# Mutations in an antibody Fv designed against a nucleotidyltransferase domain

The target was a nucleotidyltransferase domain-containing protein, possibly one domain of it, from a Candidatus Acetothermia bacterium. Its site spanned helices, strands and loops, mixing hydrophobic and charged side chains.

Target sequence: MGERKELLEKELSRLLEFVKKEEPPPEKVILFGSMGRGEEVAEWTDLDIVIIQPTDLPFFQRIRRFLERFNPQVAMDVLIYTPEEFAELASTRRFFREEILERGQVIYERGRDLV

Starting Fv: VH: QVQLQQSGAELSKPGASVKMSCKASGYSFTYSAMHWIKQRPGQGLEWIGYISPSDGTTEYNQNFKDKATLTADKSSSTAYMELSSLTSEDSAVYYCARRISMGLYWGQGTTLTVSS VL: DIQLTQSPSSLAVSAGDNVTMSCKSSQSLEYYGPEINYLAWYQQKPGQSPKLLIYWALIRYSGVPDRFTGSGSGTDFTLTISRVQVEDLAIYYCHQNLKPPTFGGGTKLEIK

In silico complex, binder last:
Amino acid sequence: MGERKELLEKELSRLLEFVKKEEPPPEKVILFGSMGRGEEVAEWTDLDIVIIQPTDLPFFQRIRRFLERFNPQVAMDVLIYTPEEFAELASTRRFFREEILERGQVIYERGRDLV
Amino acid sequence: QVQLQQSGAELSKPGASVKMSCKASGYSFTYSAMHWIKQRPGQGLEWIGYISPSDGTTEYNQNFKDKATLTADKSSSTAYMELSSLTSEDSAVYYCARRISMGLYWGQGTTLTVSS
Amino acid sequence: DIQLTQSPSSLAVSAGDNVTMSCKSSQSLEYYGPEINYLAWYQQKPGQSPKLLIYWALIRYSGVPDRFTGSGSGTDFTLTISRVQVEDLAIYYCHQNLKPPTFGGGTKLEIK
Repeated sequence: MGERKELLEKELSRLLEFVKKEEPPPEKVILFGSMGRGEEVAEWTDLDIVIIQPTDLPFFQRIRRFLERFNPQVAMDVLIYTPEEFAELASTRRFFREEILERGQVIYERGRDLV
Repeated sequence: QVQLQQSGAELSKPGASVKMSCKASGYSFTYSAMHWIKQRPGQGLEWIGYISPSDGTTEYNQNFKDKATLTADKSSSTAYMELSSLTSEDSAVYYCARRISMGLYWGQGTTLTVSS
Repeated sequence: DIQLTQSPSSLAVSAGDNVTMSCKSSQSLEYYGPEINYLAWYQQKPGQSPKLLIYWALIRYSGVPDRFTGSGSGTDFTLTISRVQVEDLAIYYCHQNLKPPTFGGGTKLEIK
């Protein structure tokens, strides 16, 4: 149990260092799912991440570009939305409001130090 | 470069057991689950189970619970599958596959032939 | 378990043709919403292990030519190969990992 959690925390640290170097850096990164709620990590997805950042790319190109550049070392589901897209989803979709906004953990926010 | 190097072809008799290996390189072995998949000639692909090398957690397809045993050795970055009580139905190519975000990355396969 | 049914089981076409093949799931593969589906397509050339072509139903894996296109959502998925080339001779499998992993029965593509 402890070894897997430590591995996932190492990968999250690597992710944070990666996003800080983006230009512009994302507005916010949210960890959700079982790891975001502080629960036992689900075996089908190790990390569930939302990145909120400005972009002109179509949705699936954002995912492909991210995966090619970051190259996750664990199984990671990544959702990448603009601030406007995410605000709309959070206002209209229960999953985004409840599982991501309310129960997720903000692990990066532009201009703020977070633990 | 990521590689999954599987052990060589096996020829076995009914009733015996066989243990095959999958040696990982080019990534951190404990970061990803290792899956095993069976492919019989003309029969397609059947998931056997996985092992998490970091803590030894396993999960098996119900059809393989009494057939396959998955283990991993962190020090050699090697996953193992043991098949017991062999029958001709066990003749197949067996793949190990690393779980990645996009899906599975497969080894080259190990051919098992069970003949009397 | 989630069953994946592929059709046709085999087909033969001429180089340059366009082909489509189907994968139908016994349950929805949507997880985060109608655009994200946990379905992948693999290509297995003769004598080789399977190689990833498409993930999340729609996204081409790195290095995959743009003549390979995934489409569909929910329970109905399609792989399309435009301008089929001789090296596309393979068996194509769909695969899901939303629940315990399962595979479709495969579609064998032959080039005349």

Residues were numbered sequentially along each chain, not by an antibody scheme. All structures and outcomes were computed, with effects judged at the predicted interface, and none was measured. Each variant was made from, and compared with, the best design so far, called the reference.

1. Heavy-chain R99L, in CDR-H3, was predicted to destabilize the complex severely. The arginine had rested against target W44 and A75, whereas the variant could not be placed reliably. Leucine is shorter and uncharged, so reach or charge may have mattered beside this target loop.

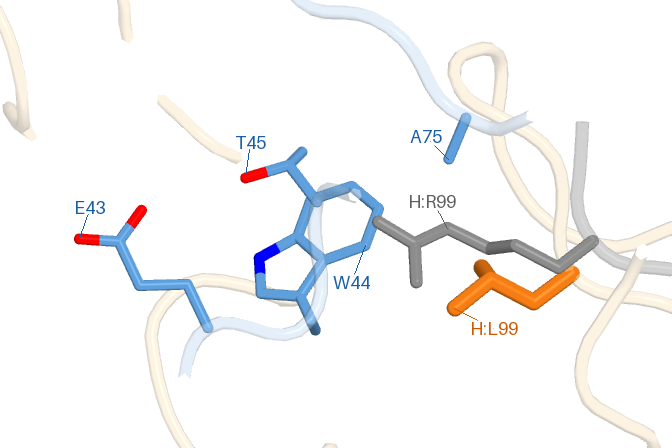
Heavy-chain R99L near target W44 and A75, with the old side chain gray, the new one orange and target residues blue. These views use one predicted model apiece and draw its polar contacts as dashes; the discussion ignores those that don't recur across predictions.

2. With heavy-chain S101D and light-chain S62E, predicted affinity decreased sharply. S101, in CDR-H3, had hydrogen-bonded to the backbone of target M76, while S62, in CDR-L2, only grazed target E68. No dependable binding mode emerged. Aspartate may suit that backbone poorly, or glutamate may have repelled E68.

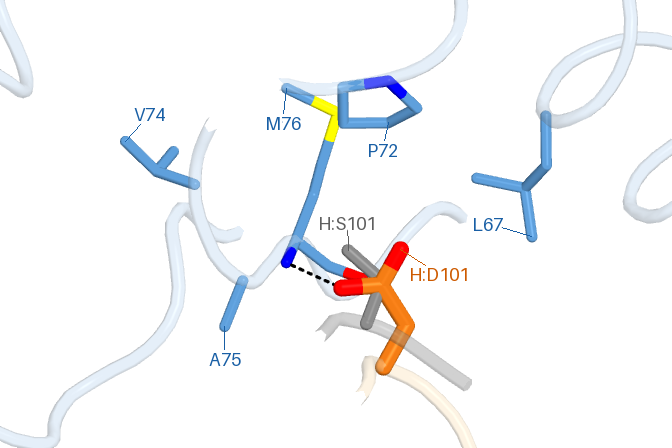
Heavy-chain S101D near target V74, A75 and M76.

3. Light-chain P100T, in CDR-L3, left predicted affinity essentially unchanged. Neither residue touched the target consistently, and the loss of contact between light-chain W56 and target L79 carried no evident cost. The reference was retained.

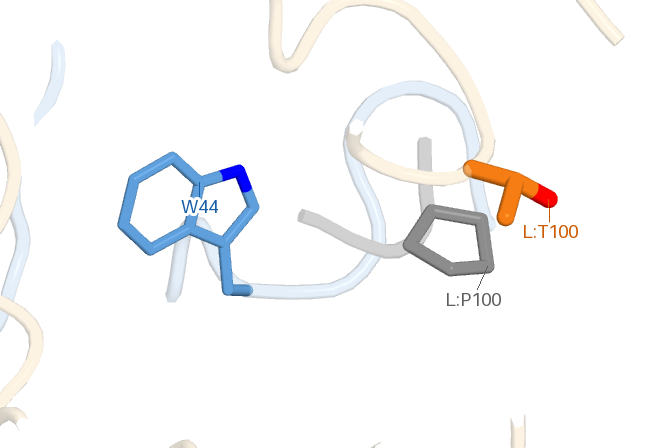
Light-chain P100T with target W44.

4. Heavy-chain Y31D, in CDR-H1, caused a large decrease in predicted affinity. The tyrosine had lain against target L7, Q73 and V74, and without it the binding geometry became uncertain. A small, charged side chain was probably a poor cover for this largely nonpolar patch.

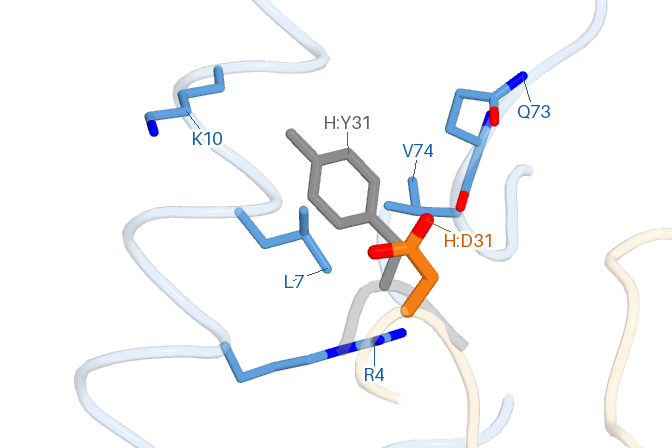
Heavy-chain Y31D near target L7, Q73 and V74.

5. Light-chain W56L, in CDR-L2, made little difference to predicted stability and was not adopted. Tryptophan had contacted target I63, D77 and L79, while leucine reached only I63. The ring's wider coverage thus appeared dispensable.

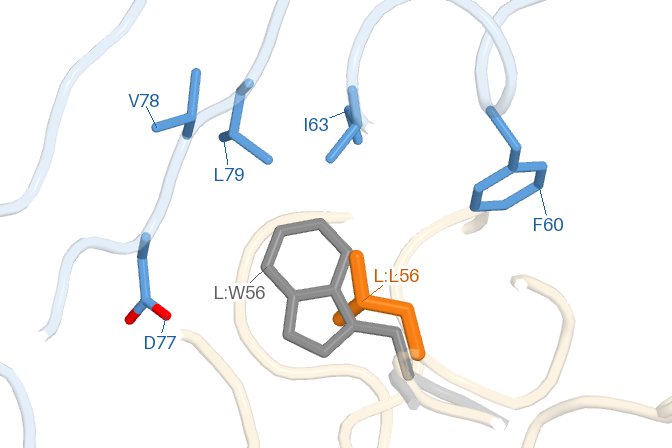
Light-chain W56L near target I63, D77 and L79.

6. Heavy-chain S52D, in CDR-H2, was predicted to stabilize the complex. Serine had made no lasting contact, but aspartate formed a salt bridge with R4 on the target's N-terminal helix. Pairing these opposite charges plausibly explained the gain, and the variant became the reference.

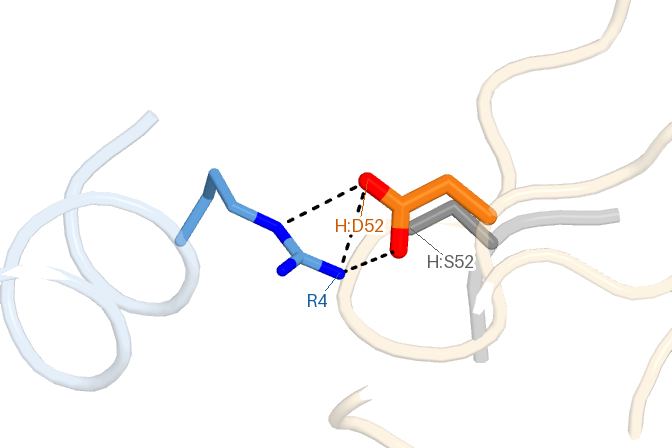
Heavy-chain S52D with target R4.

7. Heavy-chain Y31H/S101W with light-chain I59V was predicted to destabilize the complex strongly, and gave no trustworthy arrangement. In the reference, Y31 covered target L7, Q73 and V74, S101 hydrogen-bonded to the backbone of target V74 and M76, and I59, in CDR-L2, met target F60, I63 and R64. Tryptophan may have crowded that backbone, although either smaller replacement could also have weakened packing.

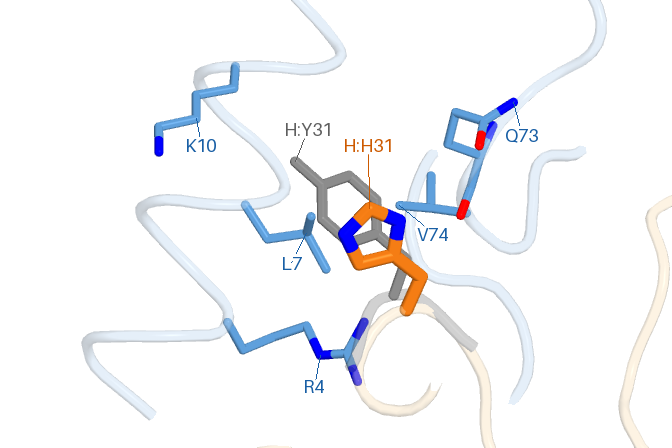
Heavy-chain Y31H near target L7, Q73 and V74.

8. Combining heavy-chain S101G with light-chain Y38W greatly decreased predicted affinity. Glycine removed the hydroxyl that engaged the target backbone, while tryptophan replaced a CDR-L1 tyrosine that had touched and hydrogen-bonded to target D77. The variant's placement was unresolved, and either change could have been responsible.

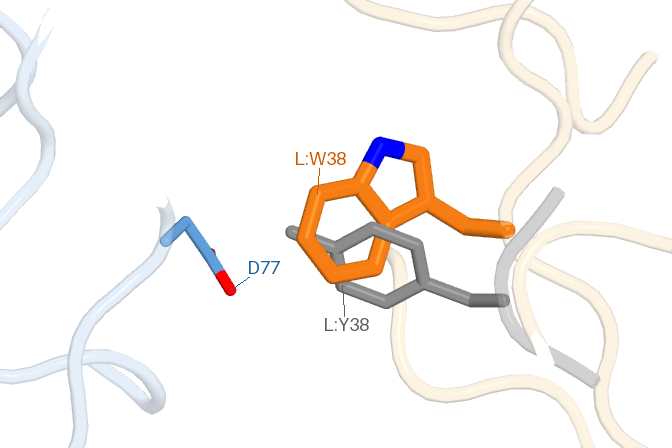
Light-chain Y38W with target D77.

9. For heavy-chain Y31H with light-chain P100T, predicted affinity again decreased steeply, and no reliable complex was obtained. Because P100T alone had been neutral in the starting design, histidine was the likelier cause. Its smaller, more polar ring may have suited target L7 and V74 less well than tyrosine.

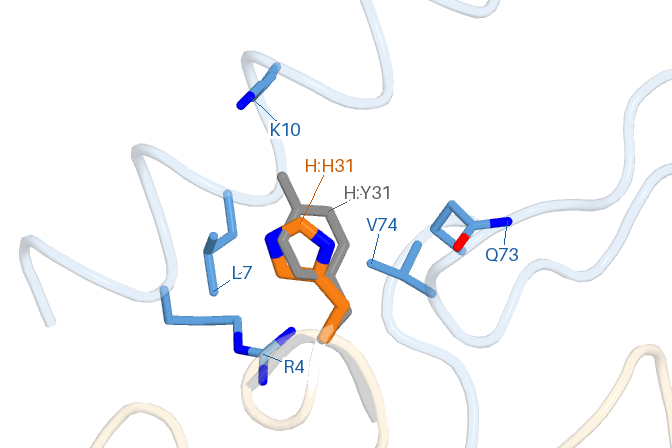
Heavy-chain Y31H, laid onto the earlier design's pose, near target L7, Q73 and V74.

10. Heavy-chain D55M with light-chain K99M was predicted to destabilize the complex greatly. D55, in CDR-H2, had only brushed target M1, and K99, in CDR-L3, had lightly touched target V41 and W44. Both mutations removed a charge, but such marginal contacts did not explain why the variant lacked a credible binding mode.

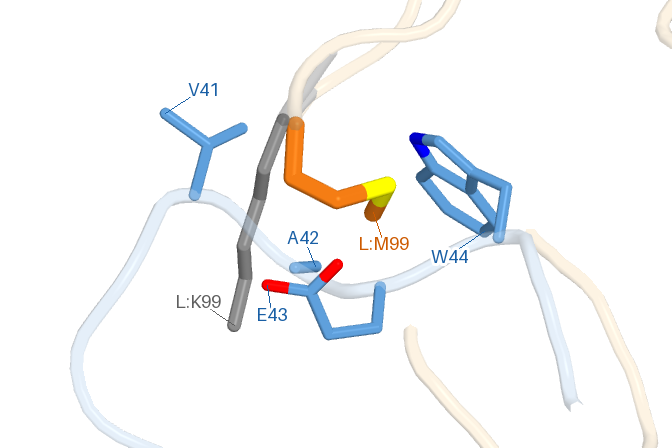
Light-chain K99M, laid onto the earlier design's pose, near target V41, E43 and W44.

11. Heavy-chain Y31F/I100T with light-chain Y31R increased predicted affinity and became the reference. F31 kept the tyrosine's contacts with target L7, Q73 and V74 and added a backbone hydrogen bond to target R4, suggesting that the hydroxyl was unnecessary. Neither of the other positions had made steady contact before. Now T100, in CDR-H3, skimmed target A75, and R31, in CDR-L1, formed a salt bridge with target E43. Heavy-chain S101 also settled against target M76. No single mutation could be credited.

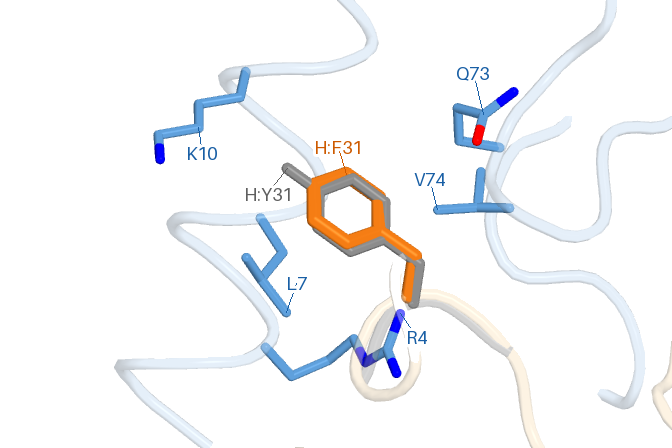
Heavy-chain Y31F near target R4, L7, Q73 and V74.

12. Heavy-chain S32T/D52Q had no appreciable effect on predicted affinity and was not kept. In CDR-H1, serine's hydrogen bond to the backbone of target Q73 gave way to threonine lying against target V74. Q52 still touched target R4, without a salt bridge, and heavy-chain T30 lost its backbone hydrogen bond to R4. The new packing may have offset these losses, so the salt bridge did not appear indispensable.

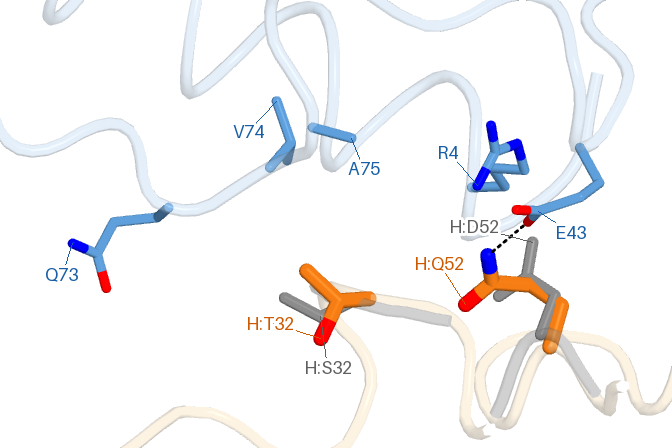
Heavy-chain S32T/D52Q near target R4, Q73 and V74.

13. Heavy-chain M102K with light-chain Y32H/K99S produced a large decrease in predicted affinity, leaving the Fv's position uncertain. M102, in CDR-H3, had contacted target L67, and K99 had met target W44. Y32, in CDR-L1, had nestled among target F32, D77, L79 and F95, hydrogen-bonding to target D48 and D77. Histidine probably could not reproduce that reach, though a charge beside L67 or a shorter side chain beside W44 may also have hurt.

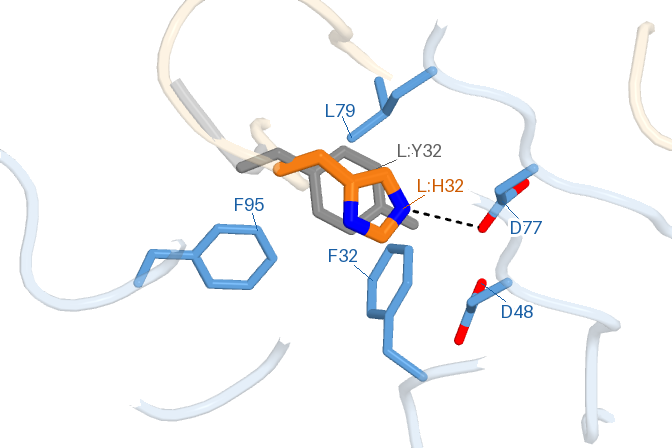
Light-chain Y32H among target F32, D48, D77, L79 and F95.

14. Light-chain Y38L/Y55H/R60G was predicted to destabilize the complex. L38 lost the tyrosine's hold on target D77, framework H55 no longer reached target L67, and light-chain I59 lost contact with target R64. In CDR-L2, G60 removed a positive charge near R64 and gained a backbone hydrogen bond to it. Heavy-chain Y50 and light-chain K99 newly touched target E43, but the like-charged heavy-chain E59 also approached it. The losses apparently outweighed the gains.

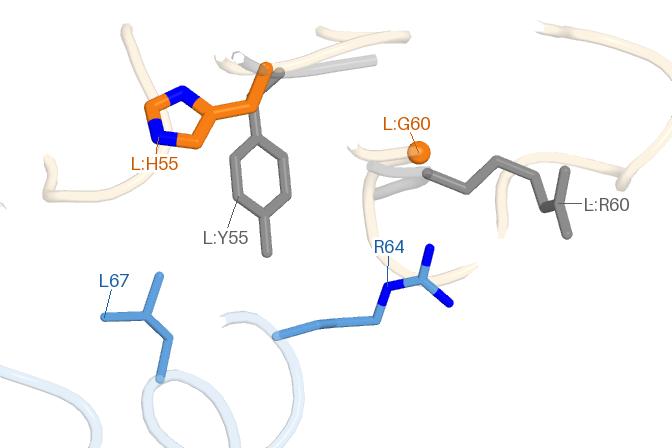
Light-chain R60G and Y55H with target R64 and L67.

15. With heavy-chain S32D/S54E/S101E, a severe destabilization was predicted, and no convincing complex formed. S32 and S101 had hydrogen-bonded to the target backbone at Q73, V74 and M76, while S54, in CDR-H2, lay at the fringe of target E3, R4 and L7. Carboxylates cannot ordinarily donate hydrogen bonds as serine does, and they may also have been repelled by target E3 or D77.

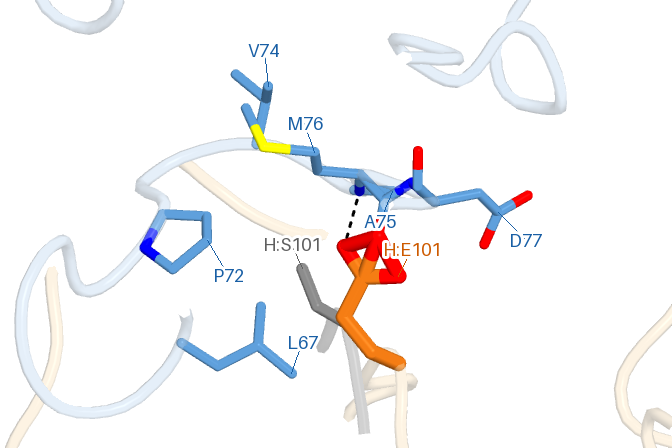
Heavy-chain S101E near target V74, M76 and D77.

16. Light-chain Y38K/L58A increased predicted affinity and was carried forward. Lysine replaced the tyrosine's hydrogen bond and packing at target D77 with a salt bridge, while alanine, in CDR-L2, still touched target F60 as leucine had. Charge pairing was a plausible source of the gain, but neither mutation was tested alone.

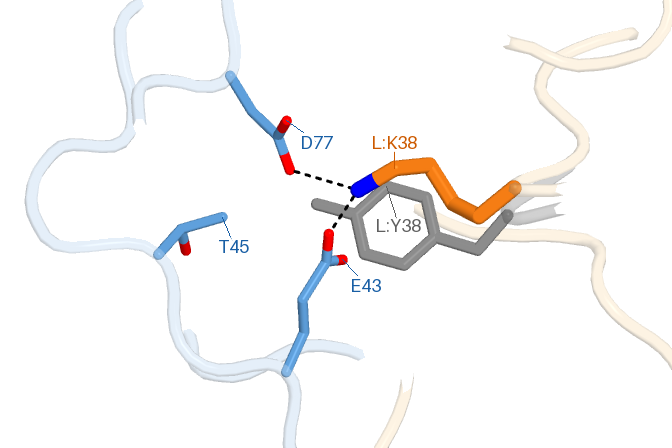
Light-chain Y38K near target E43, T45 and D77.

Variant 16 was the best design overall, combining heavy-chain Y31F/S52D/I100T with light-chain Y31R/Y38K/L58A. Its interface was modelled with confidence, and its predicted affinity was far higher than at the start, although the salt bridge from light-chain R31 to target E43 was not among its final contacts.

Final Fv: VH: QVQLQQSGAELSKPGASVKMSCKASGYSFTFSAMHWIKQRPGQGLEWIGYIDPSDGTTEYNQNFKDKATLTADKSSSTAYMELSSLTSEDSAVYYCARRTSMGLYWGQGTTLTVSS VL: DIQLTQSPSSLAVSAGDNVTMSCKSSQSLERYGPEINKLAWYQQKPGQSPKLLIYWAAIRYSGVPDRFTGSGSGTDFTLTISRVQVEDLAIYYCHQNLKPPTFGGGTKLEIK

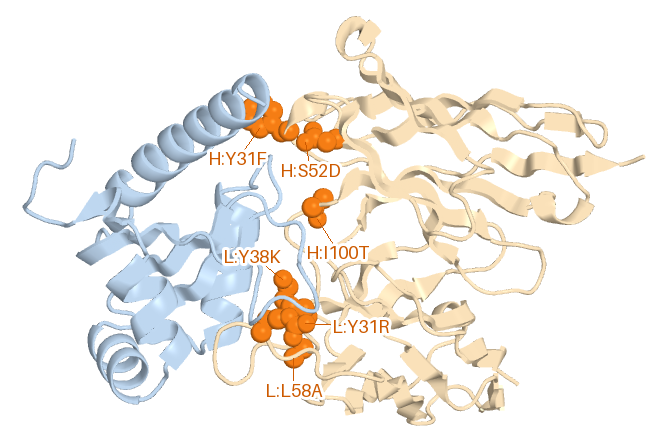
The final complex, with the target pale blue, the binder pale orange and side chains differing from the start as orange spheres.

On the heavy chain, the predictions favored a nonpolar aromatic ring at position 31 against target L7 and V74, and arginine at 99 beside target A75. Aspartate at 52 suited target R4, though glutamine was tolerated alongside S32T. Serine at 101 appeared suited to the target backbone at V74 and M76: every variant replacing it fared far worse, albeit always with other mutations.

On the light chain, the predictions favored keeping Y32 between the target's hydrophobic side chains and D48 and D77, with lysine at 38 also facing D77. Light-chain Y55 and I59 and heavy-chain M102 covered the helical face formed by target F60, I63 and L67, while light-chain positions 56 and 58 tolerated smaller nonpolar residues. The changes to avoid were aspartate or, probably, histidine at heavy-chain 31, leucine at heavy-chain 99 and, less certainly, any replacement of heavy-chain S101 or light-chain Y32. Overall, the predictions favored adding charge opposite a complementary target residue while preserving the hydrophobic packing and backbone hydrogen bonds around it.